Engineer: The target is a bacterial heavy-metal-associated domain-containing protein, or possibly one domain of it: MDTTILVVEQLRDRPTADRLRRLLDGEPGVAGVVALEERGEIYVKHNPARTPYTRLLARLEGEGFRARVKL

The starting binder is an antibody Fv: VH: EVQLVESGGGLVKPGGSLKLSCAASGFTFSDYDMSWVRQSPEKRLEWVAEVYSDGSRKYYPDTLTGRFTISRDNAKNTLYLEMTSLRSEDTAMYYCASTQTKHYYWGQGTLVTVSA VL: DIVMTQSPSSLAVSVGEKVTMSCRSSQSLSNSELFKAMIAWFQQKPGQSPKMLIYWLSKRASGVPDRFTGSGSGTDFTLTISSVQAEDLAVYYCKQGYKTPTFGGGTKLEIK

Here is the predicted structure of the unmutated complex.
């Protein structure tokens, strides 16, 4: 299991945080999601062999979000 | 080799202002979120500010909001901290830091002393 | 803000001894595994700036010897040095990275 921090430009309010949490919770291999609208950040616990962080980014981009991994 | 070199510290009277600089090299500065962290004479560490890699978001503790401003110039590989209305409790070593999950690099610090 | 409380504030040991120091957070998250991933430890040797030792609770930073081990659960976290060396003379700080990052007050390790 890895923890990945995603920075999402549009994450600025609670409704968006809730939507992003539900979206990423739905991905296979995701074990936990915490979305912080105060920081524009999402913490994701995931199995990288099943759902690598590049798949998480692609899922967000497919929903119209601009996202990056926090290094 | 990663290097972060702070400058601009010094002795200032209460109510004064200073602007700190941090020159970065050895990594792609524009890929990294950057922070300022200070260390009091009592050796307590306190996060002071963070700015995202593209400058789009800036964060401060509530106690420092309105007095301190973080900024960056990615073309010059330089991070800044502008401090105003300085108080004696702002006396500290100010460190520049790159915010990475696996690598958290610190500069050598620049000393700010606020004293009458 | 989450307060990080470190203990002991200082200790002195001989080279080769095992050292355990603790860090306790004032709160956690409902998903405790995510909060653990926000725990880091820093070492500051005399006259130097801090340097990262441990990230994600238990992962050693590049170049950090395997005698340093991070662990914990809930709100209780530990740094262990399995066999202390003379160069380990330092102050050790824990840090949590949830929302507003906060540091513990430090544990000063002295070598007899």
């Amino acid at each position: 299991m890895d923890t990945t921090i995603l920075v999402v430009e549009q994450l600025r309010d609670r409704p968006t945080a809730d939507r992003l949490r539900r979206l990423l919770d739905g991905e296979p291999g995701v074990a936990g999601v915490v979305a912080l609208e105060e920081r524009g950040e999402i913490y994701v616990k995931h199995n990288p062999a099943r759902t690598p962080y590049t798949r998480l980014l692609a899922r967000l981009e497919g929903e119209g979000f601009r996202a990056r991994v926090k290094l | 080799e990663v290097q972060l070199v702070e400058s601009g510290g010094g002795l200032v009277k209460p109510g004064g202002s200073l602007k700190l600089s941090c020159a970065a090299s050895g990594f792609t500065f524009s890929d990294y979120d950057m922070s300022w962290v200070r260390q009091s004479p009592e050796k307590r560490l306190e996060w002071v500010a963070e700015v995202y890699s593209d400058g789009s978001r800036k964060y401060y503790p509530d106690t420092l909001t309105g007095r301190f401003t973080i900024s960056r110039d990615n073309a010059k590989n330089t991070l800044y901290l502008e401090m105003t209305s300085l108080r004696s409790e702002d006396t500290a070593m100010y460190y520049c830091a790159s915010t990475q999950t696996k690598h958290y690099y610190w500069g050598q610090g620049t000393l700010v002393t606020v004293s009458a | 803000d989450i307060v990080m409380t470190q203990s002991p504030s200082s200790l002195a040991v001989s080279v080769g001894e095992k050292v355990t120091m603790s860090c306790r957070s004032s709160q956690s998250l409902s998903n405790s595994e995510l909060f653990k991933a926000m725990i880091a430890w820093f070492q500051q040797k005399p006259g130097q700036s801090p340097k990262m030792l441990i990230y994600w609770l238990s992962k050693r930073a590049s170049g950090v010897p395997d005698r340093f081990t991070g662990s914990g659960s809930g709100t209780d976290f530990t740094l262990t040095i399995s066999s202390v060396q003379a160069e380990d003379l330092a102050v050790y700080y824990c840090k949590q990275g949830y929302k507003t990052p906060t540091f513990g007050g430090g544990t000063k390790l002295e070598i007899k």

Where does it sit?

Analyst: Across the target's strands and neighbouring loops. The heavy chain meets a charged patch that includes target Glu9, Arg12, Arg39, Arg68 and Lys70, while the light chain lies against target Thr3, Val34, Leu36 and Tyr43. Numbering runs sequentially along each chain, without an antibody numbering scheme. Every structure and outcome here is a computed prediction, not a measurement.

Engineer: What would you expect heavy-chain T99D to do to binding, if anything?

Analyst: Probably strengthen it. In CDR-H3, Thr99 only grazes target Lys70, whereas Asp99 rests against Lys70 and Leu71 and hydrogen-bonds to the Leu71 backbone. That hold on the target's tail may explain the gain, though the pose also shifts and heavy-chain Asp33 loses its salt bridge to Lys70. This variant becomes the running best.

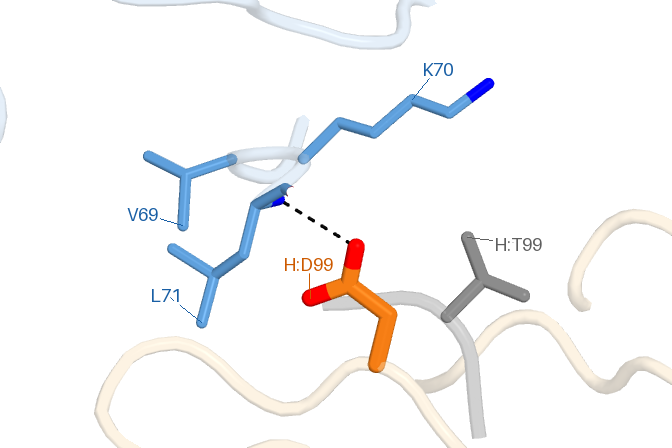
Heavy-chain T99D beside target Val69, Lys70 and Leu71, with the old binder laid onto the new pose, the old side chain gray, the new one orange and target residues blue. Here and below, any dashes link polar atoms that lie close in one sampled model; the description keeps to bonds found in a majority of the models.

Engineer: Could heavy-chain S53N cost the binder some of its grip?

Analyst: Yes, the predicted grip loosens. Ser53 in CDR-H2 hydrogen-bonds to target Glu9 and Arg68, and Asn53 keeps only Arg68. The small hydroxyl seems to fit between these partners better than a longer amide. Ser53 stays.

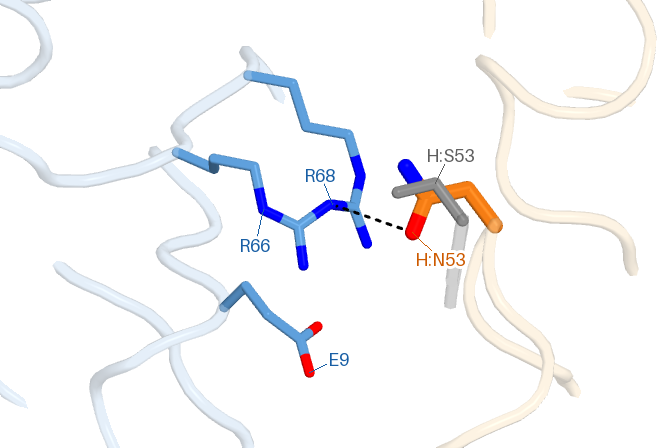
Heavy-chain S53N with target Glu9, Arg66 and Arg68.

Engineer: Tell me if heavy-chain Y59R compromises binding.

Analyst: Yes, predicted binding is severely compromised. Tyr59 in CDR-H2 lies against target Arg39 and hydrogen-bonds to the Glu38 backbone. The arginine variant has no reliable placement, so I can only infer that swapping a ring for a positive charge next to Arg39 is unfavourable.

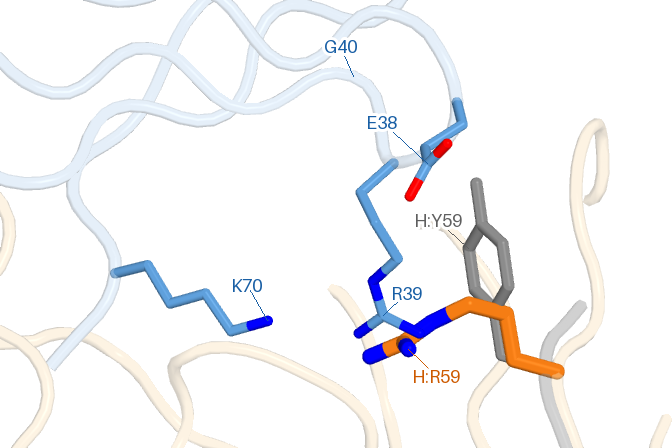
Heavy-chain Y59R laid onto the earlier design's pose, with target Glu38, Arg39 and Lys70.

Engineer: Would heavy-chain D99E be worth keeping for binding purposes?

Analyst: No, predicted binding declines sharply, and the complex can't be modelled with confidence. Glutamate keeps the charge but adds a methylene, which suggests that the fit against target Lys70 and Leu71 depends on aspartate's shorter reach. Asp99 stays.

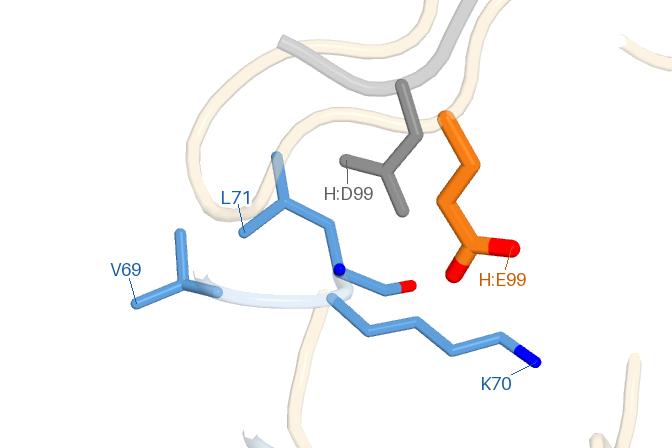
Heavy-chain D99E laid onto the earlier design's pose, with target Val69, Lys70 and Leu71.

Engineer: Up, down or flat: binding after light-chain A37P?

Analyst: Flat, by prediction. Ala37 in CDR-L1 touches target Thr3 and Ile5, while proline makes no lasting contact. The pose shifts, with heavy-chain Asp33 replacing Glu50 as the salt-bridge partner of target Lys70, so the losses may be offset elsewhere. The running best is unchanged.

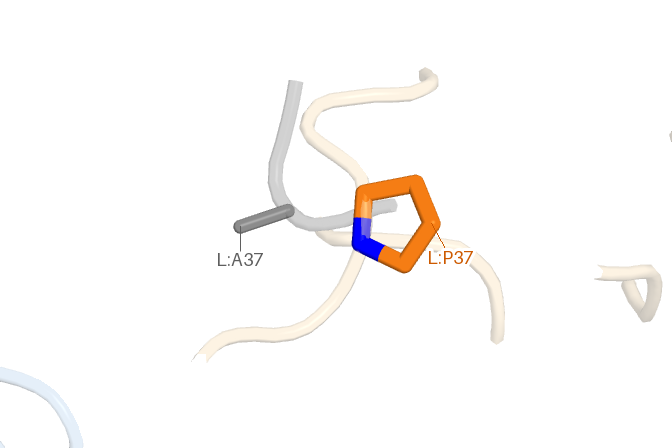
Light-chain A37P, with the old binder laid onto the new pose and no target residue near enough to draw.

Engineer: Is heavy-chain Y59T something I'd regret ordering, binding-wise?

Analyst: Probably; predicted binding gets much worse, with no dependable pose. Threonine has a hydroxyl but cannot supply tyrosine's broad face against target Arg39. Since it is neutral, added charge can't be the whole story at this position, and the missing ring is the likelier common cause.

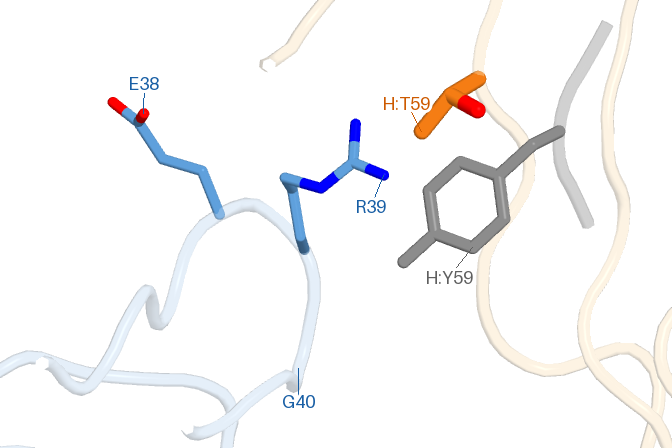
Heavy-chain Y59T with target Glu38, Arg39 and Gly40.

Engineer: What do you expect from light-chain A37M?

Analyst: Probably much weaker binding. Alanine sits against target Thr3 and Ile5, but the methionine variant yields no trustworthy pose. Crowding is conceivable, though there are no contacts to confirm it. Ala37 stays.

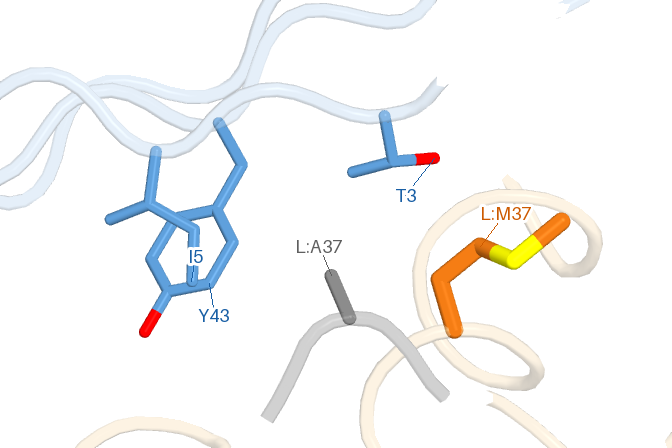
Light-chain A37M with target Thr3, Ile5 and Tyr43.

Engineer: Could light-chain M38R loosen the grip?

Analyst: No, the predicted grip tightens greatly. Met38 in CDR-L1 touches only target Tyr43. Arg38 keeps that contact, adds Ile5, forms a salt bridge with Glu41 and hydrogen-bonds to the Leu71 backbone. Arginine plausibly suits this spot because its hydrocarbon stem can lie on the strands while its charged tip reaches polar partners. Light-chain Tyr98 also settles against target Tyr43. This is the new running best, carrying T99D with it.

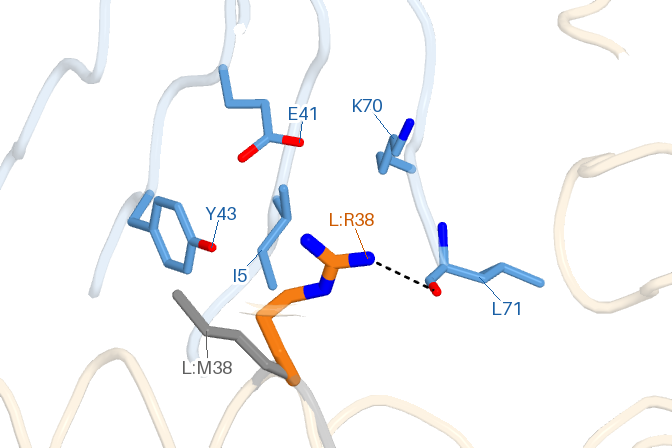
Light-chain M38R with target Ile5, Glu41, Tyr43 and Leu71.

Engineer: Does heavy-chain R57K compromise binding?

Analyst: Yes, in the prediction it does. Arg57 in CDR-H2 hydrogen-bonds to the backbones of target Leu11, Glu37 and Arg39, and leans on Arg12 despite their like charges. Lysine retains only the Leu11 bond. The branched guanidinium apparently spans these loops in a way that an amine cannot, so Arg57 stays.

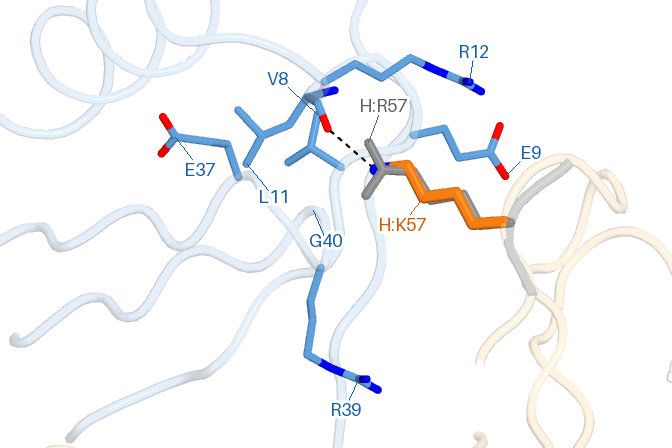
Heavy-chain R57K with target Leu11, Arg12, Glu37 and Arg39.

Engineer: If heavy-chain T101N were adopted, would it be worth keeping?

Analyst: Yes, predicted binding improves. Thr101 in CDR-H3 touches Tyr53 on a target helix, whereas Asn101 has no persistent target contact, so the contacts don't explain the gain. It joins the running best.

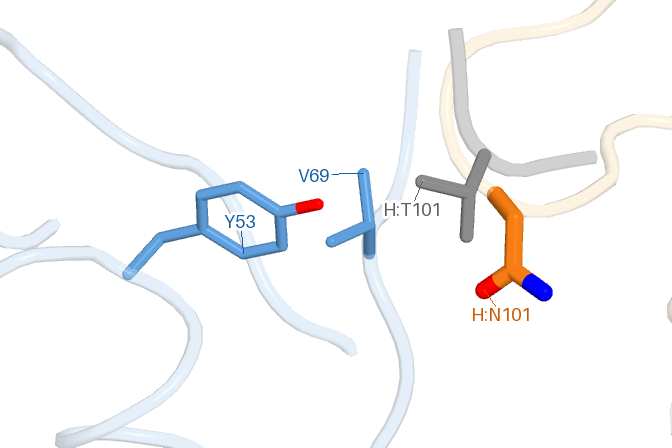
Heavy-chain T101N with target Tyr53 and Val69.

Engineer: And heavy-chain R57E: up, down or flat?

Analyst: Far down, as modelled. Glu57 turns the like-charge pairing with target Arg12 into a salt bridge, but gives up the hydrogen bonds to the Leu11 and Glu37 backbones. A carboxylate cannot donate to backbone carbonyls. Together with the lysine result, this suggests that those bonds matter more than matching the nearby charge.

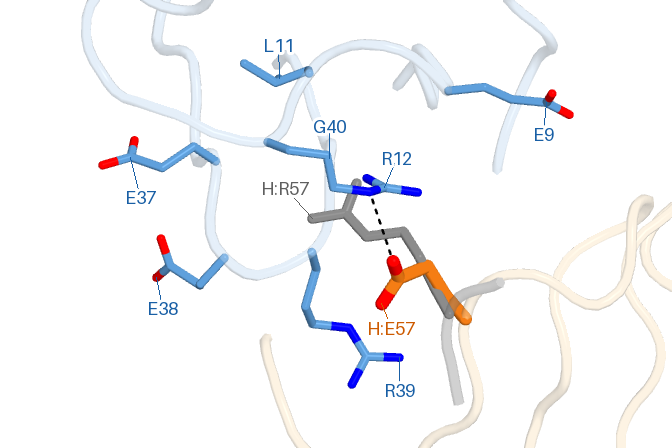
Heavy-chain R57E with target Leu11, Arg12 and Glu37.

Engineer: Would I regret ordering heavy-chain E50D?

Analyst: Not really; predicted binding is essentially unchanged. Glu50 in CDR-H2 forms a salt bridge with target Lys70, and the shorter Asp50 pairs with Arg39 instead. With basic partners on offer, either acid seems to serve. The running best keeps Glu50.

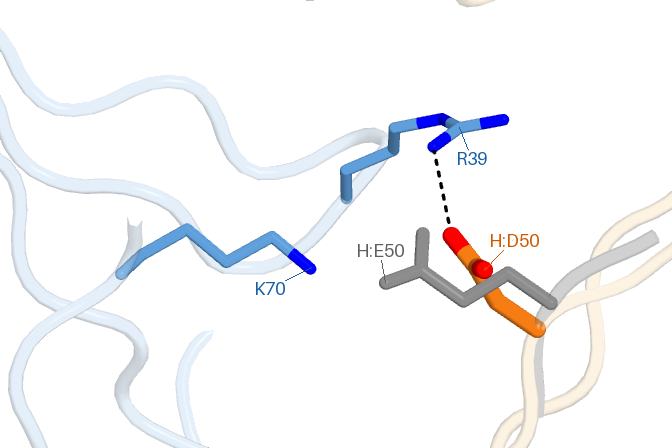
Heavy-chain E50D with target Arg39 and Lys70.

Engineer: What should light-chain A37Q do to binding?

Analyst: Probably nothing. Glutamine touches target Thr3 just as alanine does, and new heavy-chain hydrogen bonds to target Arg66 bring no clear benefit. Glutamine is about methionine's size, so bulk alone is a poor explanation for that earlier loss, although the binder has since changed, including at neighbouring position 38. Ala37 stays.

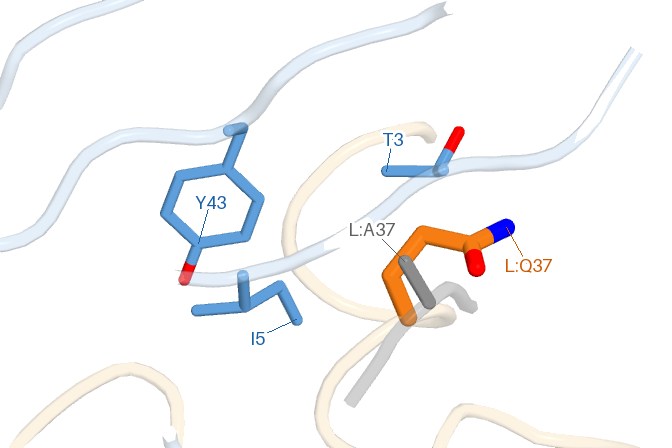
Light-chain A37Q with target Thr3, Ile5 and Tyr43.

Engineer: Could heavy-chain Y59F cost some grip?

Analyst: No, the modelled grip stays about as before. Phenylalanine loses the hydrogen bond to the target's Glu38 backbone but still lies against Arg39. Set beside arginine and threonine, it points to the aromatic ring as what counts, with the hydroxyl dispensable. Tyr59 remains.

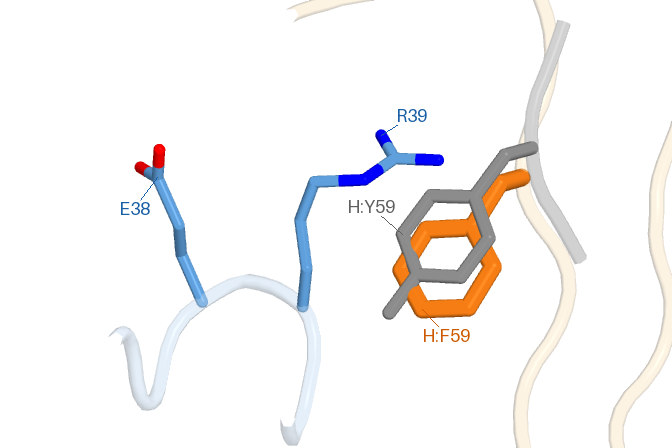
Heavy-chain Y59F with target Glu38 and Arg39.

Engineer: Tell me whether light-chain R38S compromises binding.

Analyst: Yes, predicted binding suffers. Serine hardly reaches target Ile5 and Tyr43, and loses both the Glu41 salt bridge and the Leu71 backbone bond. Light-chain Tyr98 also leaves target Tyr43. As methionine also trails arginine, this position appears to need both length and a charged, hydrogen-bonding tip. Arg38 stays.

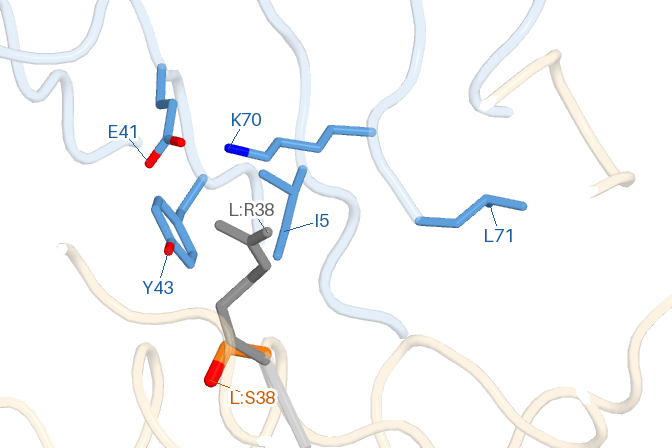
Light-chain R38S with target Ile5, Glu41, Tyr43 and Leu71.

Engineer: Would light-chain L34A be worth adopting?

Analyst: Not especially; predicted binding barely changes. Leu34 in CDR-L1 touches target Val34 and Tyr43, and alanine keeps only Tyr43. The hydrophobic contact with Val34 therefore seems to contribute little. Leucine is retained.

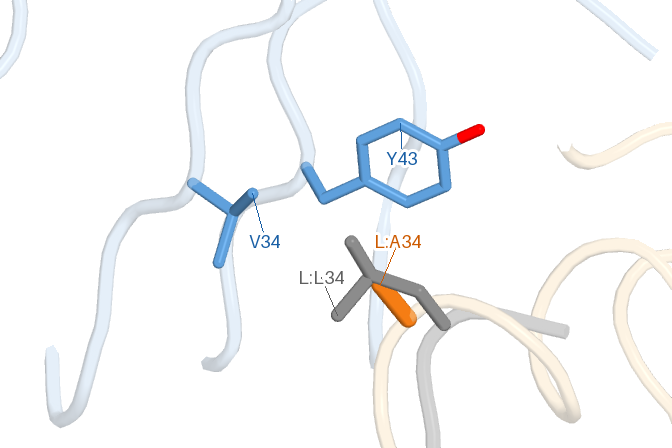
Light-chain L34A with target Val34 and Tyr43.

Engineer: Up, down or flat after heavy-chain K102R?

Analyst: Flat, in the prediction. Lys102 in CDR-H3 rests on target Tyr53. Arginine does too, and adds a hydrogen bond to it, while heavy-chain Asp54 gains a salt bridge with target Arg12. Such polar contacts may only just repay the cost of shedding water. Lys102 stays.

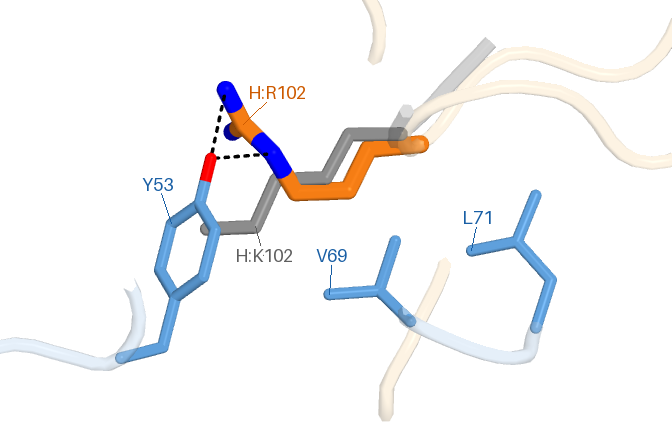
Heavy-chain K102R with target Tyr53, Val69 and Leu71.

Engineer: Which design comes out best overall?

Analyst: The one with heavy-chain T99D+T101N and light-chain M38R, which has a confidently modelled interface and is predicted to bind far better than the start: VH: EVQLVESGGGLVKPGGSLKLSCAASGFTFSDYDMSWVRQSPEKRLEWVAEVYSDGSRKYYPDTLTGRFTISRDNAKNTLYLEMTSLRSEDTAMYYCASDQNKHYYWGQGTLVTVSA VL: DIVMTQSPSSLAVSVGEKVTMSCRSSQSLSNSELFKARIAWFQQKPGQSPKMLIYWLSKRASGVPDRFTGSGSGTDFTLTISSVQAEDLAVYYCKQGYKTPTFGGGTKLEIK

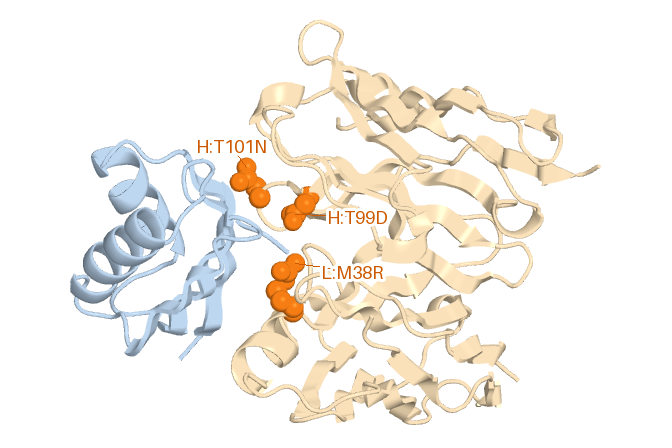
The whole final complex, with the target pale blue, the binder pale orange and the side chains that differ from the start as orange spheres.

Engineer: So what does this target want from a binder?

Analyst: The predictions favor an arginine at light-chain 38, lying over target Ile5 and Tyr43 and reaching Glu41, and a short acid at heavy-chain 99 against target Lys70 and Leu71. Both hydrogen-bond to the Leu71 backbone, and light-chain Trp56 also rests on that tail. Along the target's loops, they favor arginine at heavy-chain 57 for backbone hydrogen bonds, an aromatic ring at heavy-chain 59 against target Arg39, and serine at heavy-chain 53 between target Glu9 and Arg68. Asparagine is preferred to threonine at heavy-chain 101, for no evident reason.

Either acid serves at heavy-chain 50, and lysine or arginine at heavy-chain 102. Light-chain 34 tolerates alanine, and light-chain 37 accepts proline or glutamine, though methionine fares badly. The predictions argue against lengthening heavy-chain 53 or 99, removing the ring at heavy-chain 59, shrinking light-chain 38, or trading the backbone bonds of heavy-chain Arg57 for a salt bridge.